The target is an HTH iclR-type domain-containing protein from Sphingomonas, possibly just one of its domains.

Target sequence: MLPKELFAEPGWDLLLELFVADSNGHRLTARDVSDRANIPPTVLSRWLIHLTEIGFIVGDGDGNLDDLLTLSGKALDSIESVMSKANDLREAVS

Starting minibinder: SPARERGRRRLKRLLSYAHIAIEALEELIERARRRGDDEAAAEYARLLKDYTNLAKKLYEKLEEMQ

The predicted pose of the binder on its target:
């Protein structure tokens, strides 16, 4: 299930930056994400810890801003699975 | 590139889901208001804002990937 906290800033901005970079064949460091999405490093670090715990992000180190971040395939599959809940909402109004 | 195209397809699917949710939530809000359930209407309105913001972010990223 997609955590509700992802809709709070900066959750989606973080995930989408990683997704677009990966699609273009690029990997971003935490520093790159902090700069691109205007996320304070302390806020970003807490999000990365959480996303790592749930298996959405794979990082190379413990909060090092120069570690490369990888968005997991589990994250993409989980996001699509939860978004399919939109069909449940549509059924509720049919 | 193939990876870029696969990425675009996945974002398009997510955007489609967001639009479905938005449409349903608009109806759920209307029904909640008609029955006088202001708490449900407020909750649906919060979700509607969330999915609307997500749809905007997805659209912007799709434009970046062209």

All structures and binding effects here are predicted by a model, not measured in experiments.

What does L54P + K61L do to the starting binder?

Result: Computed binding goes down. In the binder's second helix, proline gives up leucine's packing against target F7, W12 and M83, while L61 keeps target V20 but loses L16 and the salt bridge to E17. Either swap could be responsible, and neither is kept.

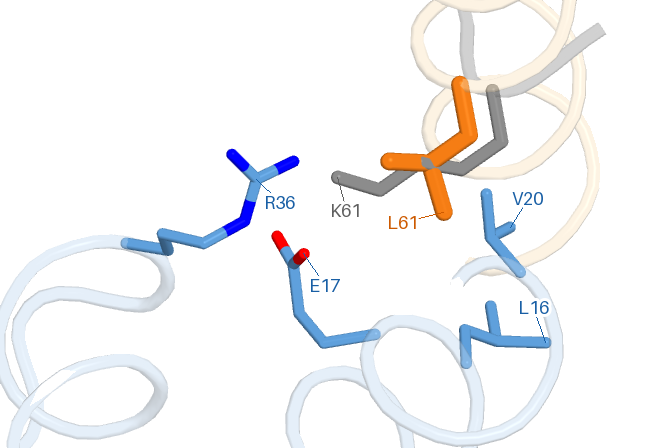
K61L near target L16, E17 and V20, with the old side chain gray, the new one orange and target residues blue. Only one of the repeated predictions is pictured each time, with dashes for its possible hydrogen bonds; the description keeps to bonds found in a majority of the models.

How does K57Q, in the same helix, compare with the start?

Result: The calculation disfavors it. Lysine forms salt bridges with target E9 and D13 and lies against W12, whereas neutral glutamine rests on L16 in a shifted pose. This acidic patch probably prefers a positive charge, and K57 stays.

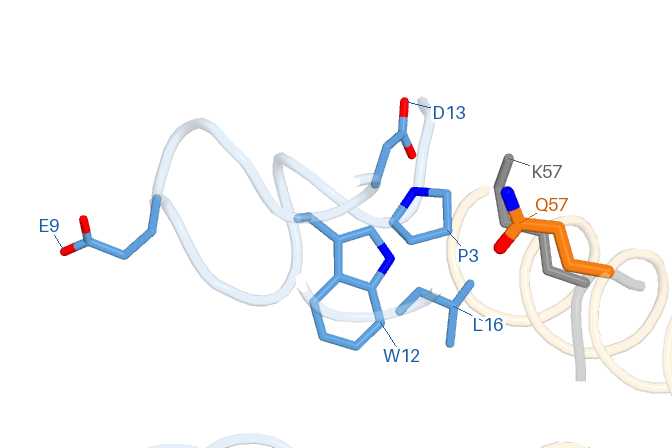
K57Q beside target E9, W12, D13 and L16.

What happens next door with L58Q?

Result: Computed binding falls sharply. Leucine sits against target L16, but glutamine only grazes L16 and W12. A polar amide is likely a poor match for this hydrophobic surface, so the swap is dropped.

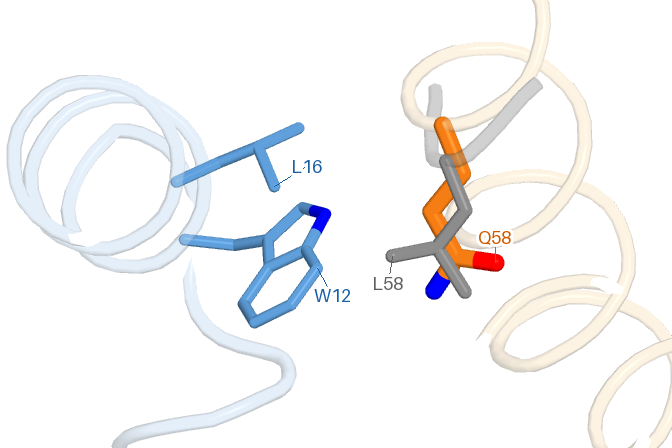
L58Q with target W12 and L16.

In the first helix, what is the effect of A24V?

Result: It is strongly disfavored by the calculation. Alanine nestles against target L89, and with valine the model finds no reliable binding arrangement. Crowding by the branched side chain is a possible cause. Alanine remains.

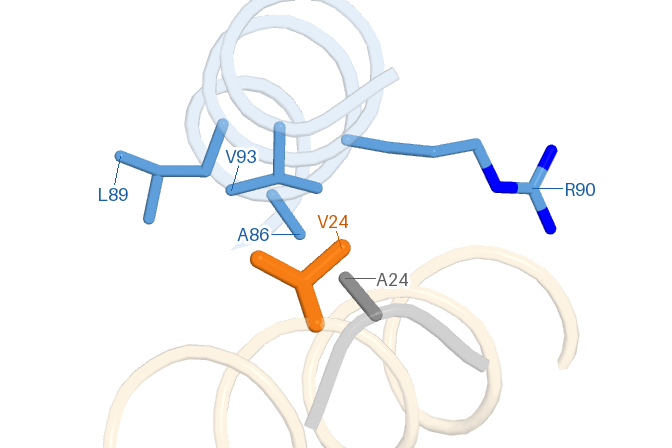
A24V near target A86, L89, R90 and V93.

How does G7L, near the start of that helix, fare?

Result: Down goes computed binding. Glycine just brushes target F19 and S23. Leucine reaches V20, but binder R10 loses target L76 and D77, suggesting that the added bulk displaces the helix. G7 is retained.

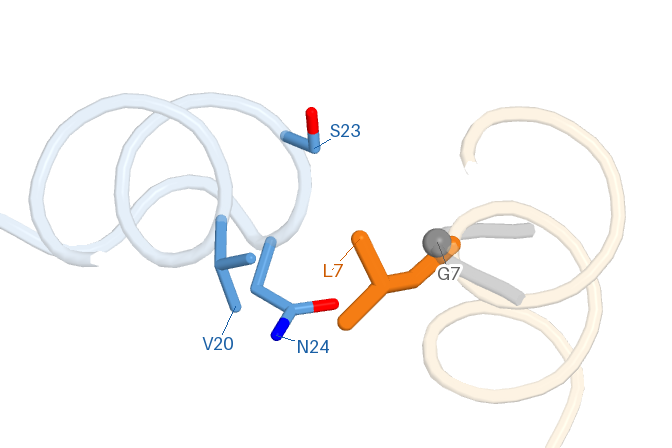
G7L near target V20, S23 and N24, with the old binder laid onto the new pose.

What about I20V, midway along the first helix?

Result: This candidate is disfavored by the calculation and set aside. Valine touches target A86 and R90 just as isoleucine does, so local contacts do not explain the drop. Farther off, binder R10 trades target L76, D77 and E80 for D22 and S23, hinting that the helix sits differently.

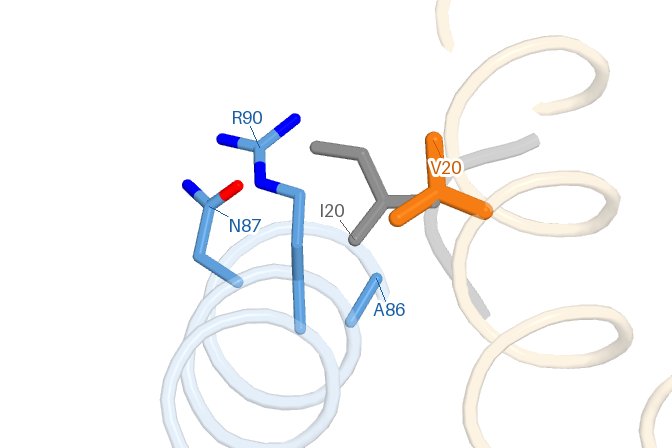
I20V with target A86, N87 and R90.

What does A24P do to the starting design?

Result: Computed binding goes down, though less than with valine. Proline keeps alanine's contact with target L89 and adds R90 and V93, but binder R10 loses target L76 and D77. Both replacements are larger than alanine and less suited to a helix, which may explain their cost. The start is still the best design so far.

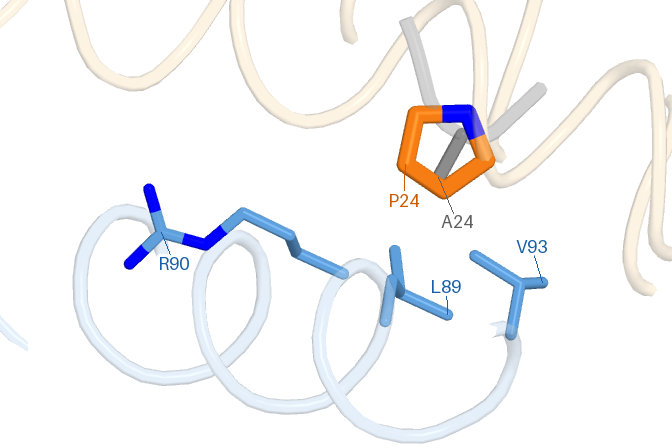
A24P beside target L89, R90 and V93.

How does the first-helix swap A18E turn out?

Result: The calculation disfavors it heavily. Alanine lies at the fringe of target M83. Glutamate presses against that methionine, and binder Y51 loses its own contact with it. Burying a charge against a nonpolar side chain is probably costly, and A18 stays.

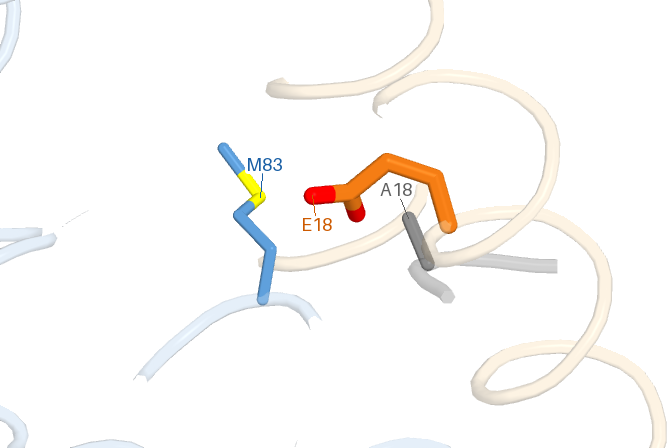
A18E next to target M83.

What comes of pairing A3R + L54P?

Result: Computed binding goes up, making this the best design so far. Where alanine hardly reaches target S23, arginine lies against S23 and D22, forming a salt bridge with D22 and a hydrogen bond to its backbone. P54 loses target M83 but here keeps F7 and W12, adding a backbone hydrogen bond to W12. Since L54P also appears in a disfavored pair and neither swap is tested alone, the credit cannot be divided.

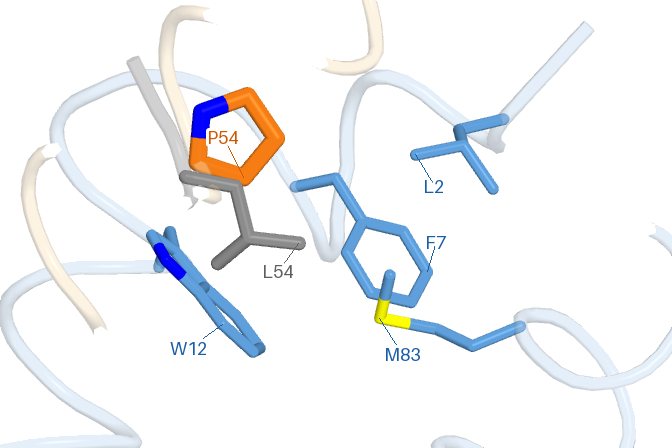
L54P with target L2, F7, W12 and M83.

With A3R + L54P in place, what does R10F do in the first helix?

Result: The calculation favors it, and it joins the best design so far. Arginine lies on target F19 and L76, hydrogen-bonds to the L76 backbone and forms salt bridges with D77 and E80. Phenylalanine gives up those polar bonds and packs against F19, L76 and E80. An aromatic ring apparently suits this partly hydrophobic patch better than a charge does.

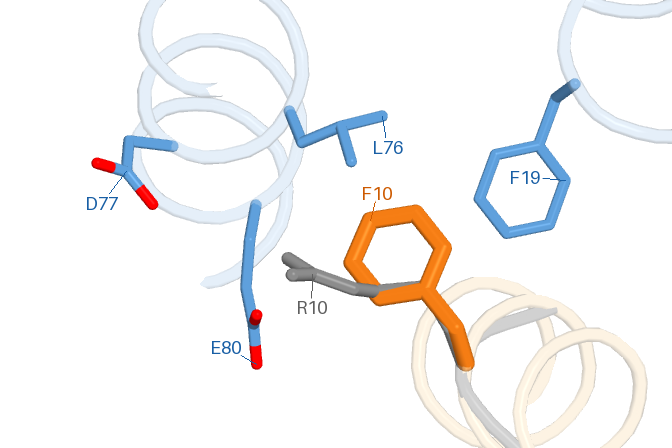
R10F among target F19, L76, D77 and E80.

On this background, how does L58V compare?

Result: Computed binding is about unchanged, so leucine stays. L58 now rests on target W12, and valine touches both W12 and L16. Unlike glutamine, it keeps the position hydrophobic, which seems to matter more than exact size.

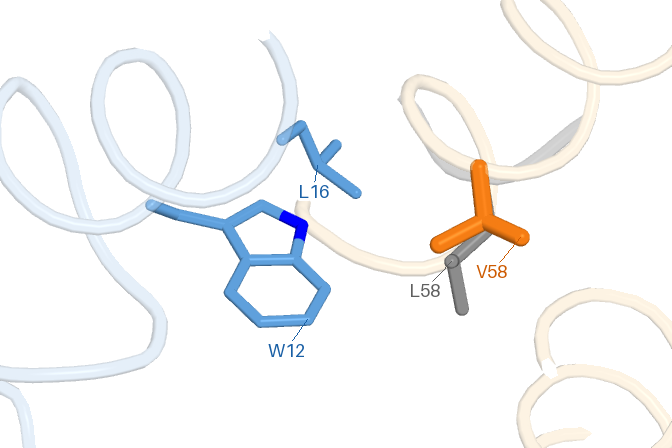
L58V with target W12 and L16.

What is the effect of L47N in the second helix?

Result: The calculation is essentially indifferent. Neither leucine nor asparagine holds a lasting contact with the target, which probably explains why. The swap is not carried forward.

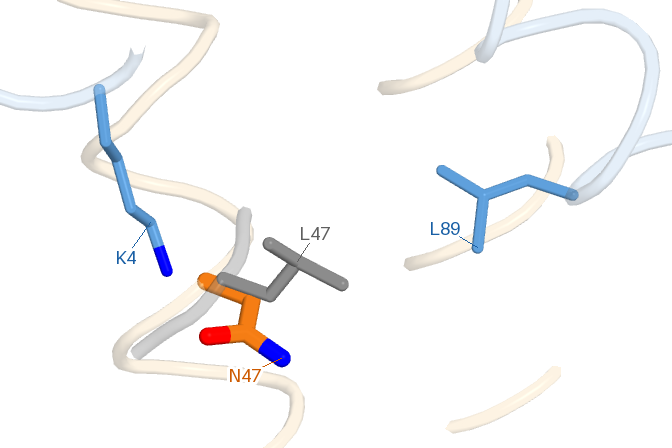
L47N with target K4 and L89.

How does G7Y affect the best design so far?

Result: It is disfavored by the calculation and dropped. Tyrosine goes well beyond glycine's light touch, covering target F19, D22, S23 and L76 and hydrogen-bonding to D22. However, binder F10 loses target E80, and binder A21 and M65 lose target A86 and V20. As with leucine, bulk here appears to disturb the fit elsewhere.

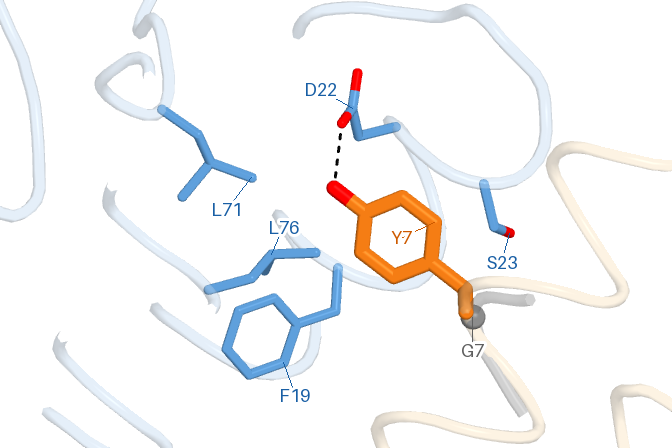
G7Y near target F19, D22, S23 and L76.

What happens with L58I?

Result: Computed binding holds about level, and L58 remains. Isoleucine meets target W12 just as leucine does, again suggesting that this spot accepts several aliphatic shapes.

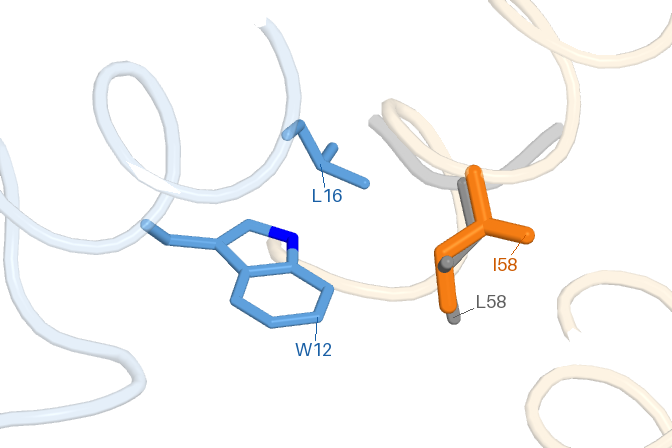
L58I beside target W12 and L16.

What do the first-helix swaps L11Y + Y17E do together?

Result: Computed binding drops steeply, and no dependable model of the complex emerges. Before the swaps, L11 contacts target F19, and Y17 spreads over target E80, M83, S84 and A86. Tyrosine might crowd F19, or glutamate might repel E80, but the effects cannot be separated. Neither swap is kept.

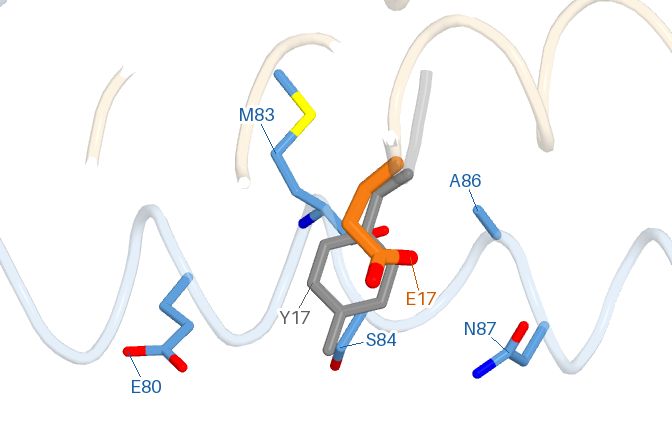
Y17E near target E80, M83, S84 and A86.

How does R13Y, also in the first helix, fare?

Result: Computed binding stays much the same. Tyrosine keeps arginine's packing against target E80 and replaces its salt bridge with a hydrogen bond, so a positive charge seems optional here. R13 is retained.

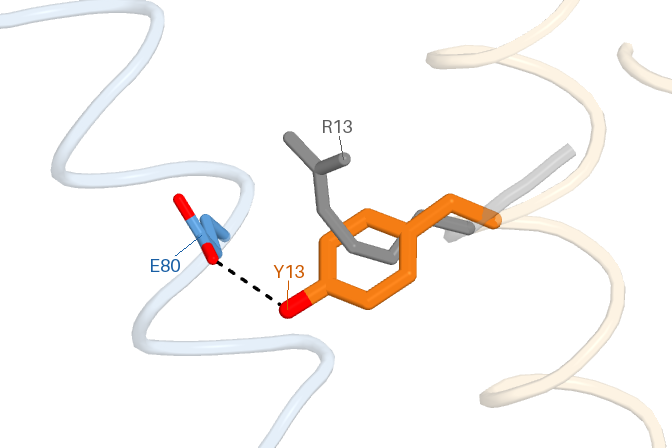
R13Y with target E80.

What follows from Y17A + Y51E, one swap in each helix?

Result: The pair is disfavored by the calculation. Of the surface Y17 covers, alanine keeps only target M83, while E51 gives up tyrosine's contact with target L89 and merely skims M1. Lost aromatic packing is a plausible cause, though neither swap can be singled out. Both tyrosines stay.

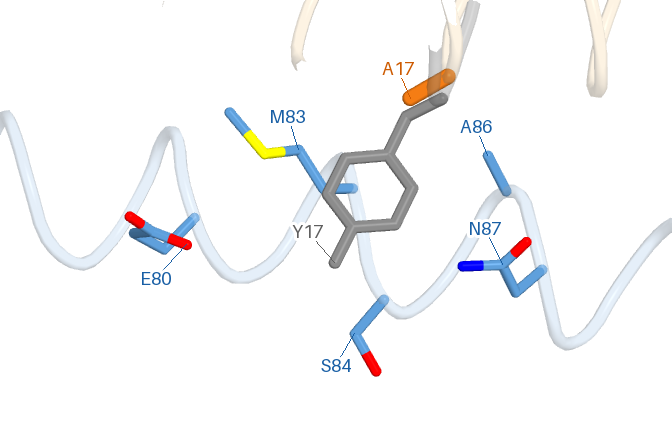
Y17A near target E80, M83, S84 and A86.

What does N53R do in the second helix?

Result: Computed binding goes up, and the swap is kept. Asparagine has no persistent target contact, whereas arginine lies against target E9 and forms salt bridges with E9 and D13. Although binder K57 loses its own bridge to D13, the long, positive side chain appears well matched to this acidic patch.

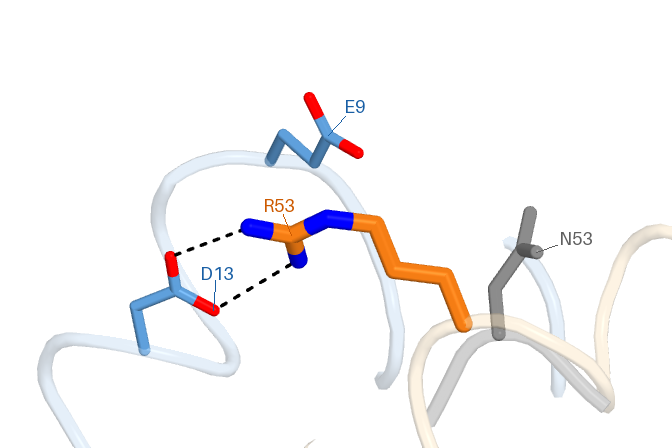
N53R with target E9 and D13.

The best design overall carries A3R + R10F + N53R + L54P. The calculation favors it strongly over the start and is confident in its interface.

Final sequence: SPRRERGRRFLKRLLSYAHIAIEALEELIERARRRGDDEAAAEYARLLKDYTRPAKKLYEKLEEMQ

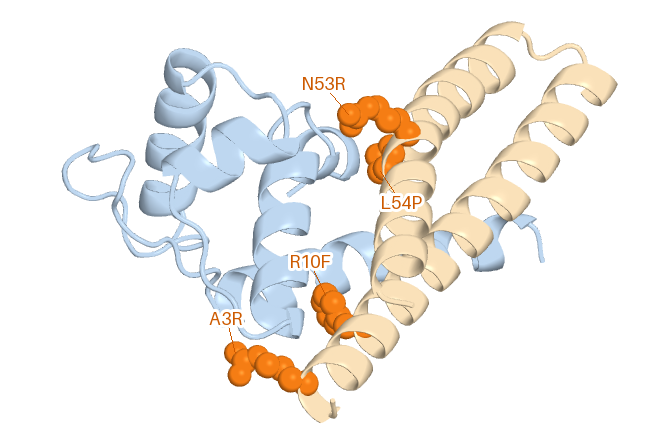
The final complex, with the target pale blue, the binder pale orange and side chains that differ from the start as orange spheres.

For this target, the predictions favor a largely hydrophobic interface with positive charges at its edges. In the binder's first helix, F10 and L11 cover target F19, L14 and Y17 cover M83, and I20, A21, A24, L25 and L28 follow the target helix from A86 to V93. Position 10 does better with phenylalanine than arginine, and 20 with isoleucine than valine. In the second helix, Y51 and P54 meet target F7, while position 58 suits leucine, valine or isoleucine near W12 and L16.

Around that core, the calculation favors R53 and K57 by target E9 and D13. Binder R3 pairs with target D22 and binder K61 with target E17, though these positions, like 17, 51 and 54, are changed only in pairs. Positions 13 and 47 tolerate the swaps tried. The predictions argue against enlarging binder G7 or A24, placing an acid at 18, making 58 polar or neutralizing K57, even when the new side chain makes contacts of its own.